Sequence variants of a nanobody against a PadR family regulator

The target was a bacterial PadR family transcriptional regulator.

Target sequence: MNRIRKSSKQTISVLKALLNDYPDWSYGYELSKQAELKSGTLYPILMRLSDRDYLDSKWEESPEAGRPPRHMYRLSTSGLRFAEEQIETSNAAKHAASFSTAGKQA

Starting nanobody sequence: EVQLVESGGGLVQAGGSLRLSCAASGFTFRYSQMGWYRQAPGKQRVVVASIAADGGTSYPDSVKGRFTISRDNAKNTVYLQMNSLKPEDTAVYYCAKRYIGPKIATHWGQGTQVTVSS

Predicted complex (target, then binder):
Amino acid sequence: MNRIRKSSKQTISVLKALLNDYPDWSYGYELSKQAELKSGTLYPILMRLSDRDYLDSKWEESPEAGRPPRHMYRLSTSGLRFAEEQIETSNAAKHAASFSTAGKQA
Amino acid sequence: EVQLVESGGGLVQAGGSLRLSCAASGFTFRYSQMGWYRQAPGKQRVVVASIAADGGTSYPDSVKGRFTISRDNAKNTVYLQMNSLKPEDTAVYYCAKRYIGPKIATHWGQGTQVTVSS
């Protein structure tokens, strides 16, 4: 049984960044900037997504001499579906809340 | 593979209207920011409209009120409606997949020529 039904606000931000960049690969620092998350919050989210097979990762192919290669990330096929579902669920919840208060304004 | 194909350019009289289309494929169009850019002879390529995944739009003052960007997520297509065209709008118009944040790569279409005669 998969228990991941709703993602945190921070996880949604990461999923949006990965979807925006797809099909291109992204470095962690790019995702950090896009999602407005520090690495201490970002990387645990990426690890959890990877553990559930929602991310593909690879090493940078031609790192500068003397530097270790950096990881790059991209949504897997199942990750794409998961991200779309999570974002649509988040949008639906916001939309429903807006309707419950919008009866006064339009 | 990201593909962007612009269409709808042509020759039009000043004061006239034109509608550009951009067919997109090979990426998560529904969740991507899109834009229209133009490049006039001897000038830099500049943004003339952008549209976020949620439909939010932005325009520079030079075209605000005359140009309207829109998207159809069911057709993976972005549009630029151009009204009250001026000779200074003459340029090659490009559709682009835009990134949020520091990522440098931008995917461009091949462009469509718009010529506005006086």

Every structure and every effect on binding described here was predicted by computer, and none was measured.

The first mutant was Arg30Tyr/Gln33Tyr, in the nanobody's CDR1 loop (residues are numbered sequentially along each chain). Arg30 had formed a salt bridge with the target's Glu88, while Gln33 only grazed its Asn20. The pair scored below the starting design, which remained the reference. The mutant could not be placed reliably on the target. Losing the charge pair may have hurt, as may the bulk of either ring.

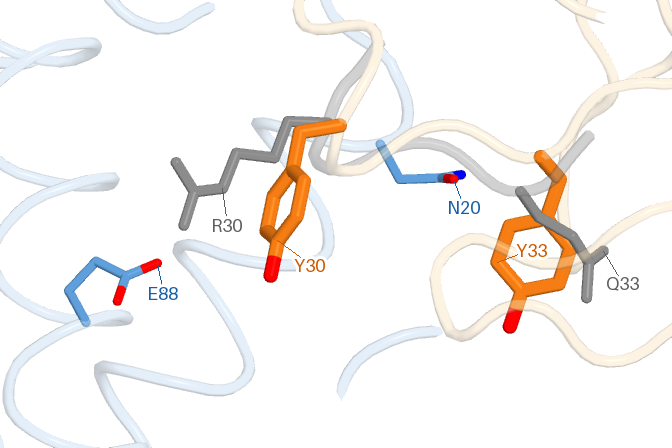
Arg30Tyr/Gln33Tyr near target Asn20 and Glu88, with old side chains in gray, new ones in orange and target residues in blue. Each close-up shows one of several predicted models, with close polar atoms joined by dashes; the text goes by what most predictions agree on, which may be fewer bonds.

Thr28Leu/Tyr99Arg changed both CDR1 and CDR3. Thr28 had rested on target Leu19 and Tyr22 and hydrogen-bonded to the Leu19 backbone, and Tyr99 had hydrogen-bonded to target Asp24. This mutant scored above the start and became the reference. Leu28 lay against Tyr22, while Arg99 reached target Glu30 and Gln34, forming a salt bridge with the glutamate. Other contacts shifted too: the binder's Arg98 gained a backbone hydrogen bond to target Asn20, and its Tyr31 lost a hydrogen bond to target Glu88. A positive charge beside Glu30 plausibly helped, though the two mutations were not separated.

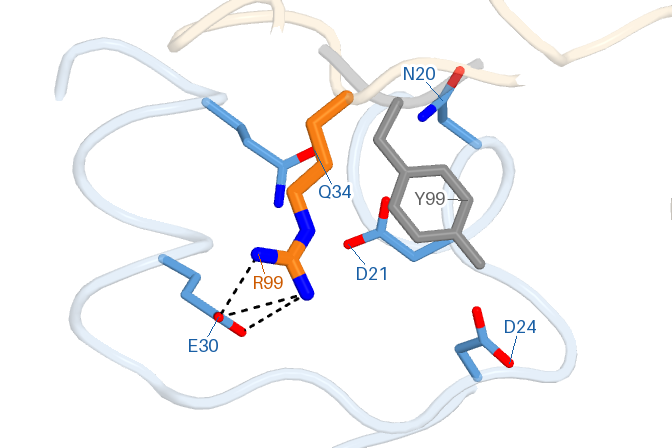
Tyr99Arg among target Asn20, Asp21, Asp24, Glu30 and Gln34.

Tyr31Lys/Ser32Arg put two positive charges into CDR1. Tyr31 had leaned on the target's Leu19 and Glu84, and Ser32 had scarcely reached its Asn20. The result scored far below the reference. No dependable pose emerged, but a flexible, charged lysine seems a poor substitute for a ring lying against leucine, and the arginine may have added crowding.

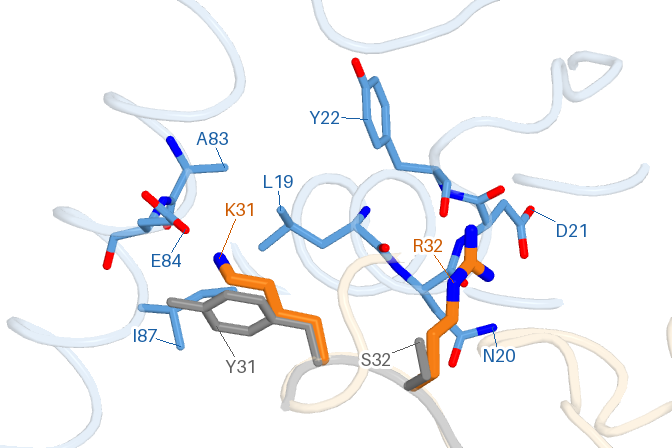
Tyr31Lys/Ser32Arg laid onto the earlier pose, with target residues including Leu19, Asn20, Glu84 and Ile87.

Leu28Phe enlarged the CDR1 side chain that sat against target Tyr22. It scored below the reference, so leucine stayed. The phenylalanine settled on target Leu19 and Leu80 instead. The binder's Val2 picked up target Pro23, while its Pro102 left target Lys33 and Gln34. The larger ring may have traded a useful contact with Tyr22 for a less favorable seating.

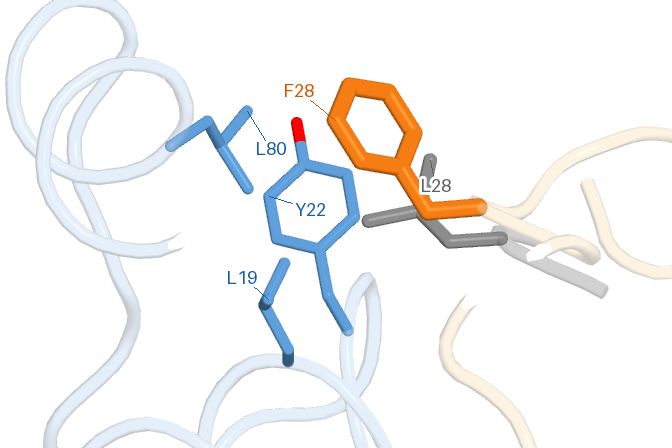
Leu28Phe beside target Leu19, Tyr22 and Leu80.

Arg98Gln altered a CDR3 residue that had held target Asn20 through a backbone hydrogen bond. Scoring far above the reference, this mutant took its place. Gln98 kept the same bond, the binder's Ile100 gained contact with target Gln34, and its Pro102 came away from target Lys33 and Gln34. These small shifts do not explain so large a gain. Removing the charge perhaps let the loop settle differently.

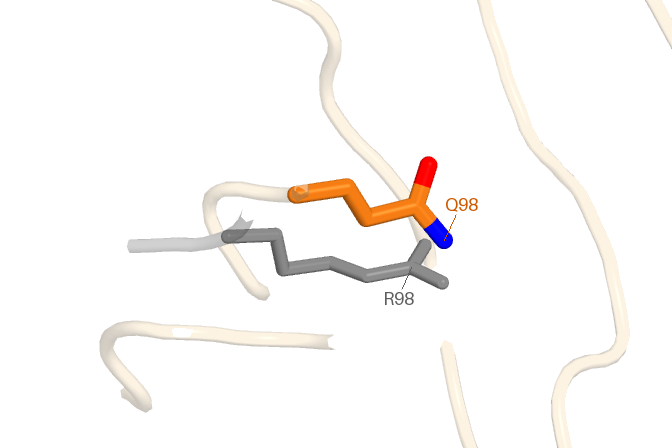
Arg98Gln, with no target residue close enough to be drawn.

With Gln98 in place, Tyr31Met/Ser32Tyr moved the CDR1 tyrosine one position along. Tyr31 had covered target Leu19 and Glu84, and Ser32 had just brushed target Asn20. The mutant fell far below the reference and had no trustworthy pose. Methionine is hydrophobic but lacks a flat face, and a ring next door apparently did not make up for it.

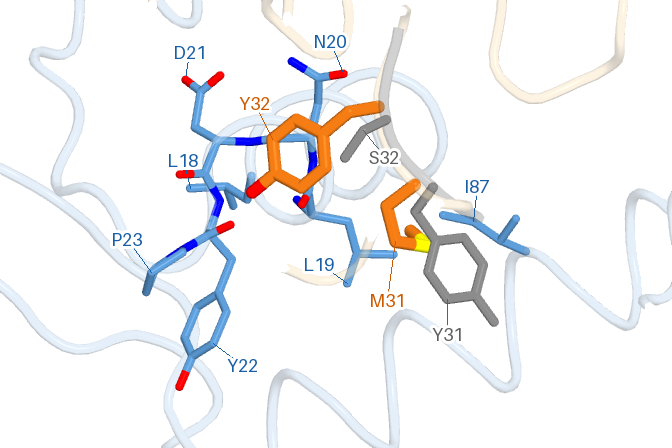
Tyr31Met/Ser32Tyr laid onto the earlier pose, with target residues including Leu19, Asn20, Tyr22 and Ile87.

Ile100Met/Pro102Thr changed two CDR3 residues. Ile100 had touched target Lys16, Asn20 and Gln34, with a backbone hydrogen bond to the last, whereas Pro102 no longer had a steady partner. The pair scored above the reference and was carried forward. Met100 kept the isoleucine's contacts and added target Ala17, while Thr102 made no lasting contact. The binder's Arg99 also gained a salt bridge to target Asp21, and its Val2 met target Pro23. The longer, unbranched methionine may fit this helical surface better, although replacing proline could also have relaxed the loop.

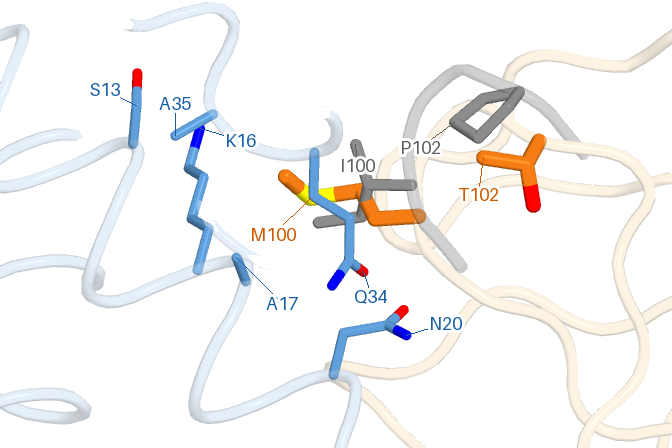
Ile100Met/Pro102Thr with target Ser13, Lys16, Ala17, Asn20, Gln34 and Ala35.

Next came Tyr31Ser/Arg99Tyr. In the new reference, Tyr31 lay on target Leu19 and Glu84 and again hydrogen-bonded to Glu88, while Arg99 paired with target Asp21 and Glu30 and touched Gln34. This combination scored far below the reference. Its placement was uncertain, probably because an aromatic contact and the salt bridges were removed together.

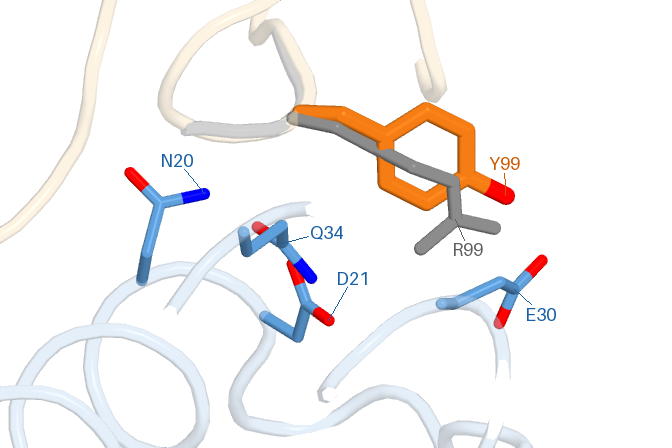
Arg99Tyr laid onto the earlier pose, near target Asn20, Asp21, Glu30 and Gln34.

Gly26Tyr/Phe27Asp lay at the start of CDR1, where both old residues had skimmed target Pro23 and Phe27 had also skimmed Tyr22. The mutant came in below the reference. Neither new side chain found a steady partner, although the binder's Leu28 gained target Leu19 and its Lys97 bonded to the backbone of target Tyr22. The contacts leave the drop unexplained, but glycine and phenylalanine here often help shape CDR1.

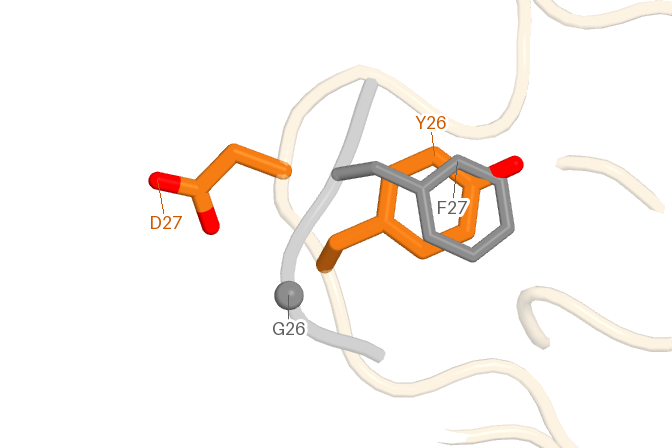
Gly26Tyr/Phe27Asp, with the old binder laid onto the new pose and no target residue near enough to be drawn.

Tyr31Phe/Ser32Asp removed a hydroxyl from the CDR1 ring and placed an acid beside it. Tyr31 had bonded to target Glu88 while resting on Leu19 and Glu84, and Ser32 had lightly touched target Leu19 and Asn20. The pair scored far below the reference, with no reliable pose. Keeping a ring was not enough here. The lost hydrogen bond could be responsible, as could a negative charge near the target's glutamates.

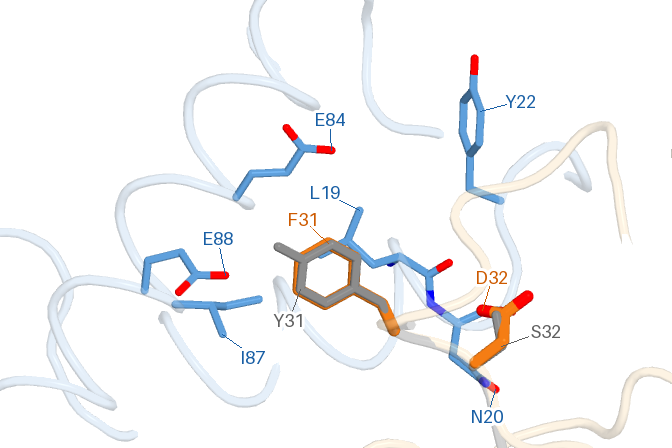
Tyr31Phe/Ser32Asp with target Leu19, Asn20, Tyr22, Glu84, Ile87 and Glu88.

Arg30Lys swapped the CDR1 residue that formed a salt bridge with target Glu88. It scored about level with the reference, and arginine was retained. Lysine made the same bridge, suggesting that the charge mattered more than the group carrying it.

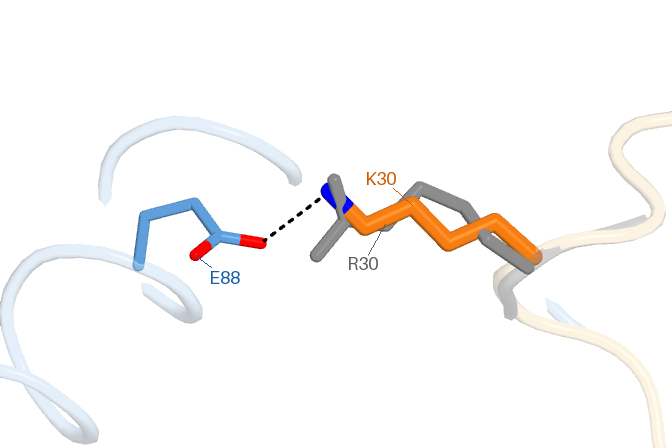
Arg30Lys opposite target Glu88.

Tyr31Arg/Met100Gln made a residue in each of CDR1 and CDR3 more polar. Tyr31 had engaged target Leu19, Glu84 and Glu88, and Met100 had stretched across target Lys16, Ala17, Asn20 and Gln34. The mutant landed far below the reference and could not be positioned with confidence. Arginine might in principle pair with the glutamates, but lost packing at one or both sites probably outweighed any such benefit.

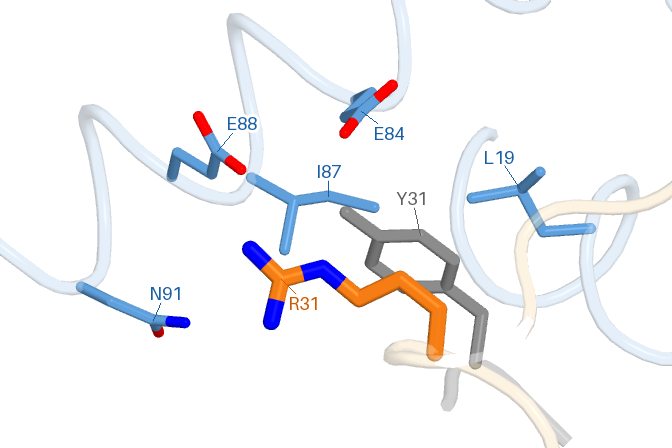
Tyr31Arg with target Leu19, Glu84, Ile87, Glu88 and Asn91.

Tyr31Lys, on its own, replaced the ring that met target Leu19, Glu84 and Glu88. It scored far below the reference. There was no dependable pose to inspect, but this time the loss could be assigned to position 31 alone. Despite the nearby acids, the site appeared to prefer tyrosine's flat ring and hydroxyl to a positive charge.

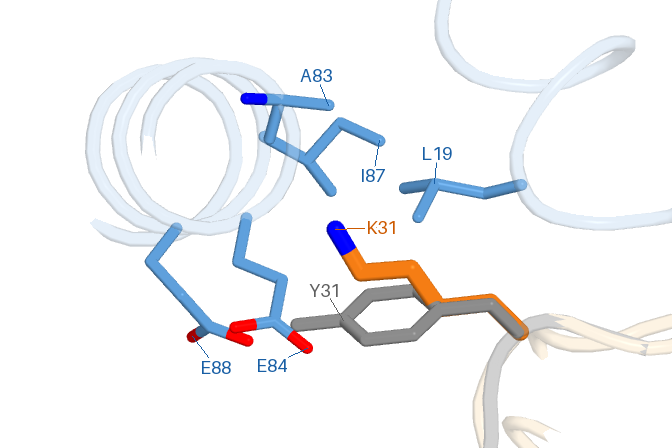
Tyr31Lys laid onto the earlier pose, with target Leu19, Ala83, Glu84, Ile87 and Glu88.

Gln33Thr shortened a CDR1 residue whose backbone by now hydrogen-bonded to target Asn20. The score was essentially unchanged, and Gln33 stayed. Threonine preserved that bond and added one to Asn20 from its side chain. An extra hydrogen bond may bring little when both partners could otherwise bond to water.

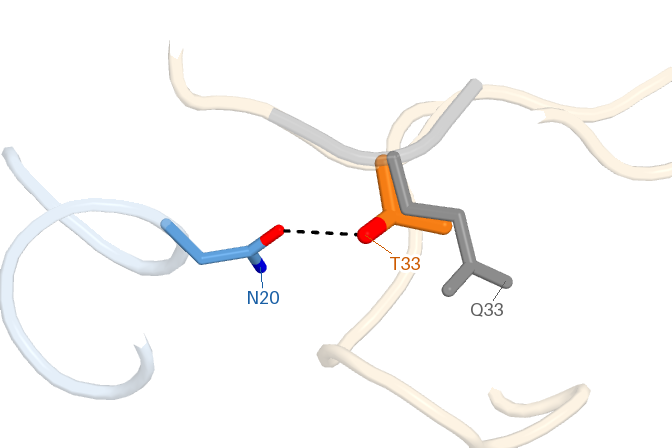
Gln33Thr next to target Asn20.

Arg99Asn/His107Tyr lay within CDR3. Arg99 had bridged target Asp21 and Glu30 and leaned on Gln34, while His107 had only a glancing contact with target Asp24. Together the mutations scored far below the reference. Tyr107 rested on Asp24 and hydrogen-bonded to it, but Asn99 hardly reached the target. The binder's Val2 also lost target Pro23, and its Tyr31 lost the bond to target Glu88. The missing salt bridges were a likely cause, since asparagine is short and neutral.

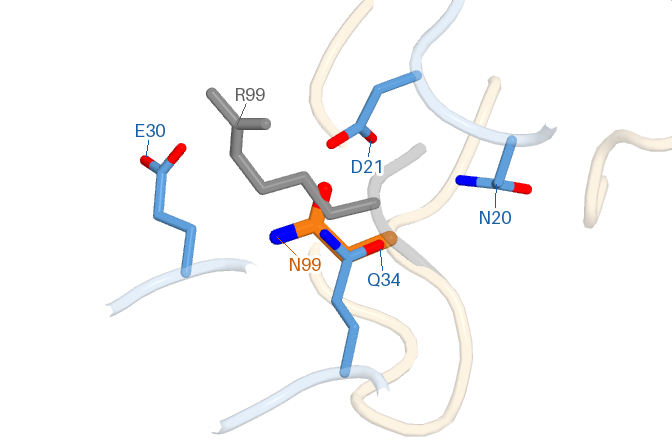
Arg99Asn with target Asn20, Asp21, Glu30 and Gln34.

Gly26Ala/His107Tyr combined the same CDR3 tyrosine with an added methyl group in CDR1. Gly26 and His107 had been in marginal contact with target Pro23 and Asp24, respectively. This mutant scored below the reference. Tyr107 again lay against Asp24 and bonded to it, Ala26 had no stable contact, and the binder's Val2 lost Pro23. Either mutation could have been the cost, but the milder drop suggests that Arg99Asn drove much of the previous one.

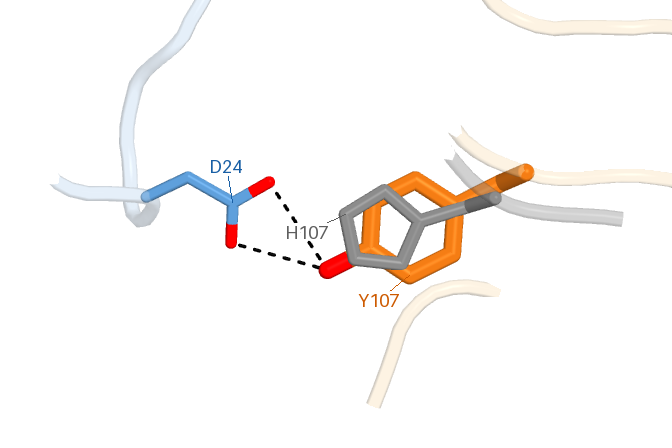
His107Tyr beside target Asp24.

The best design overall was Thr28Leu/Arg98Gln/Tyr99Arg/Ile100Met/Pro102Thr, which scored far above the start and had a confidently predicted interface.

Final sequence: EVQLVESGGGLVQAGGSLRLSCAASGFLFRYSQMGWYRQAPGKQRVVVASIAADGGTSYPDSVKGRFTISRDNAKNTVYLQMNSLKPEDTAVYYCAKQRMGTKIATHWGQGTQVTVSS

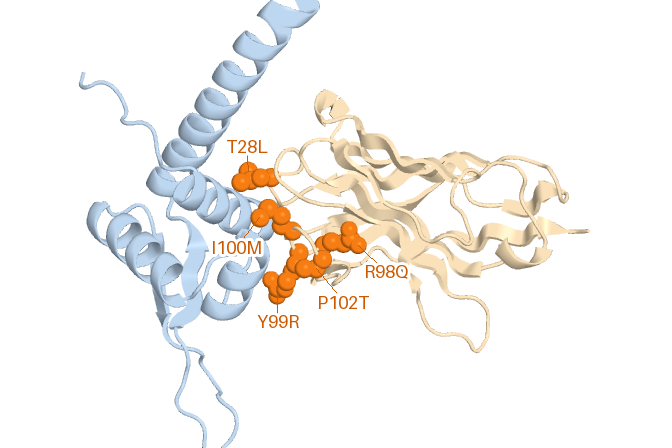
The whole final complex, with the target in pale blue, the binder in pale orange and side chains that differ from the start as orange spheres.

In the binder's CDR1, the predictions favored tyrosine at 31, lying on target Leu19 and Glu84 and bonding to Glu88. Every mutant that replaced it scored far below its reference. Arginine or lysine at 30 supplied a positive partner for Glu88, and leucine at 28, against target Tyr22, was preferred to phenylalanine.

In CDR3, they favored arginine at 99 to pair with target Asp21 and Glu30, and glutamine over arginine at 98. Methionine at 100, which arrived together with Thr102, offered a flexible hydrophobic chain to target Lys16, Ala17, Asn20 and Gln34. Binder residues 33, 97 and 98 held target Asn20 through hydrogen bonds involving backbone atoms.

The predictions argued against replacing the binder's Tyr31 or giving up its salt bridges. With less certainty, since these changes came only in pairs, they also argued against bulky or charged residues at 32 and against disturbing Gly26 and Phe27.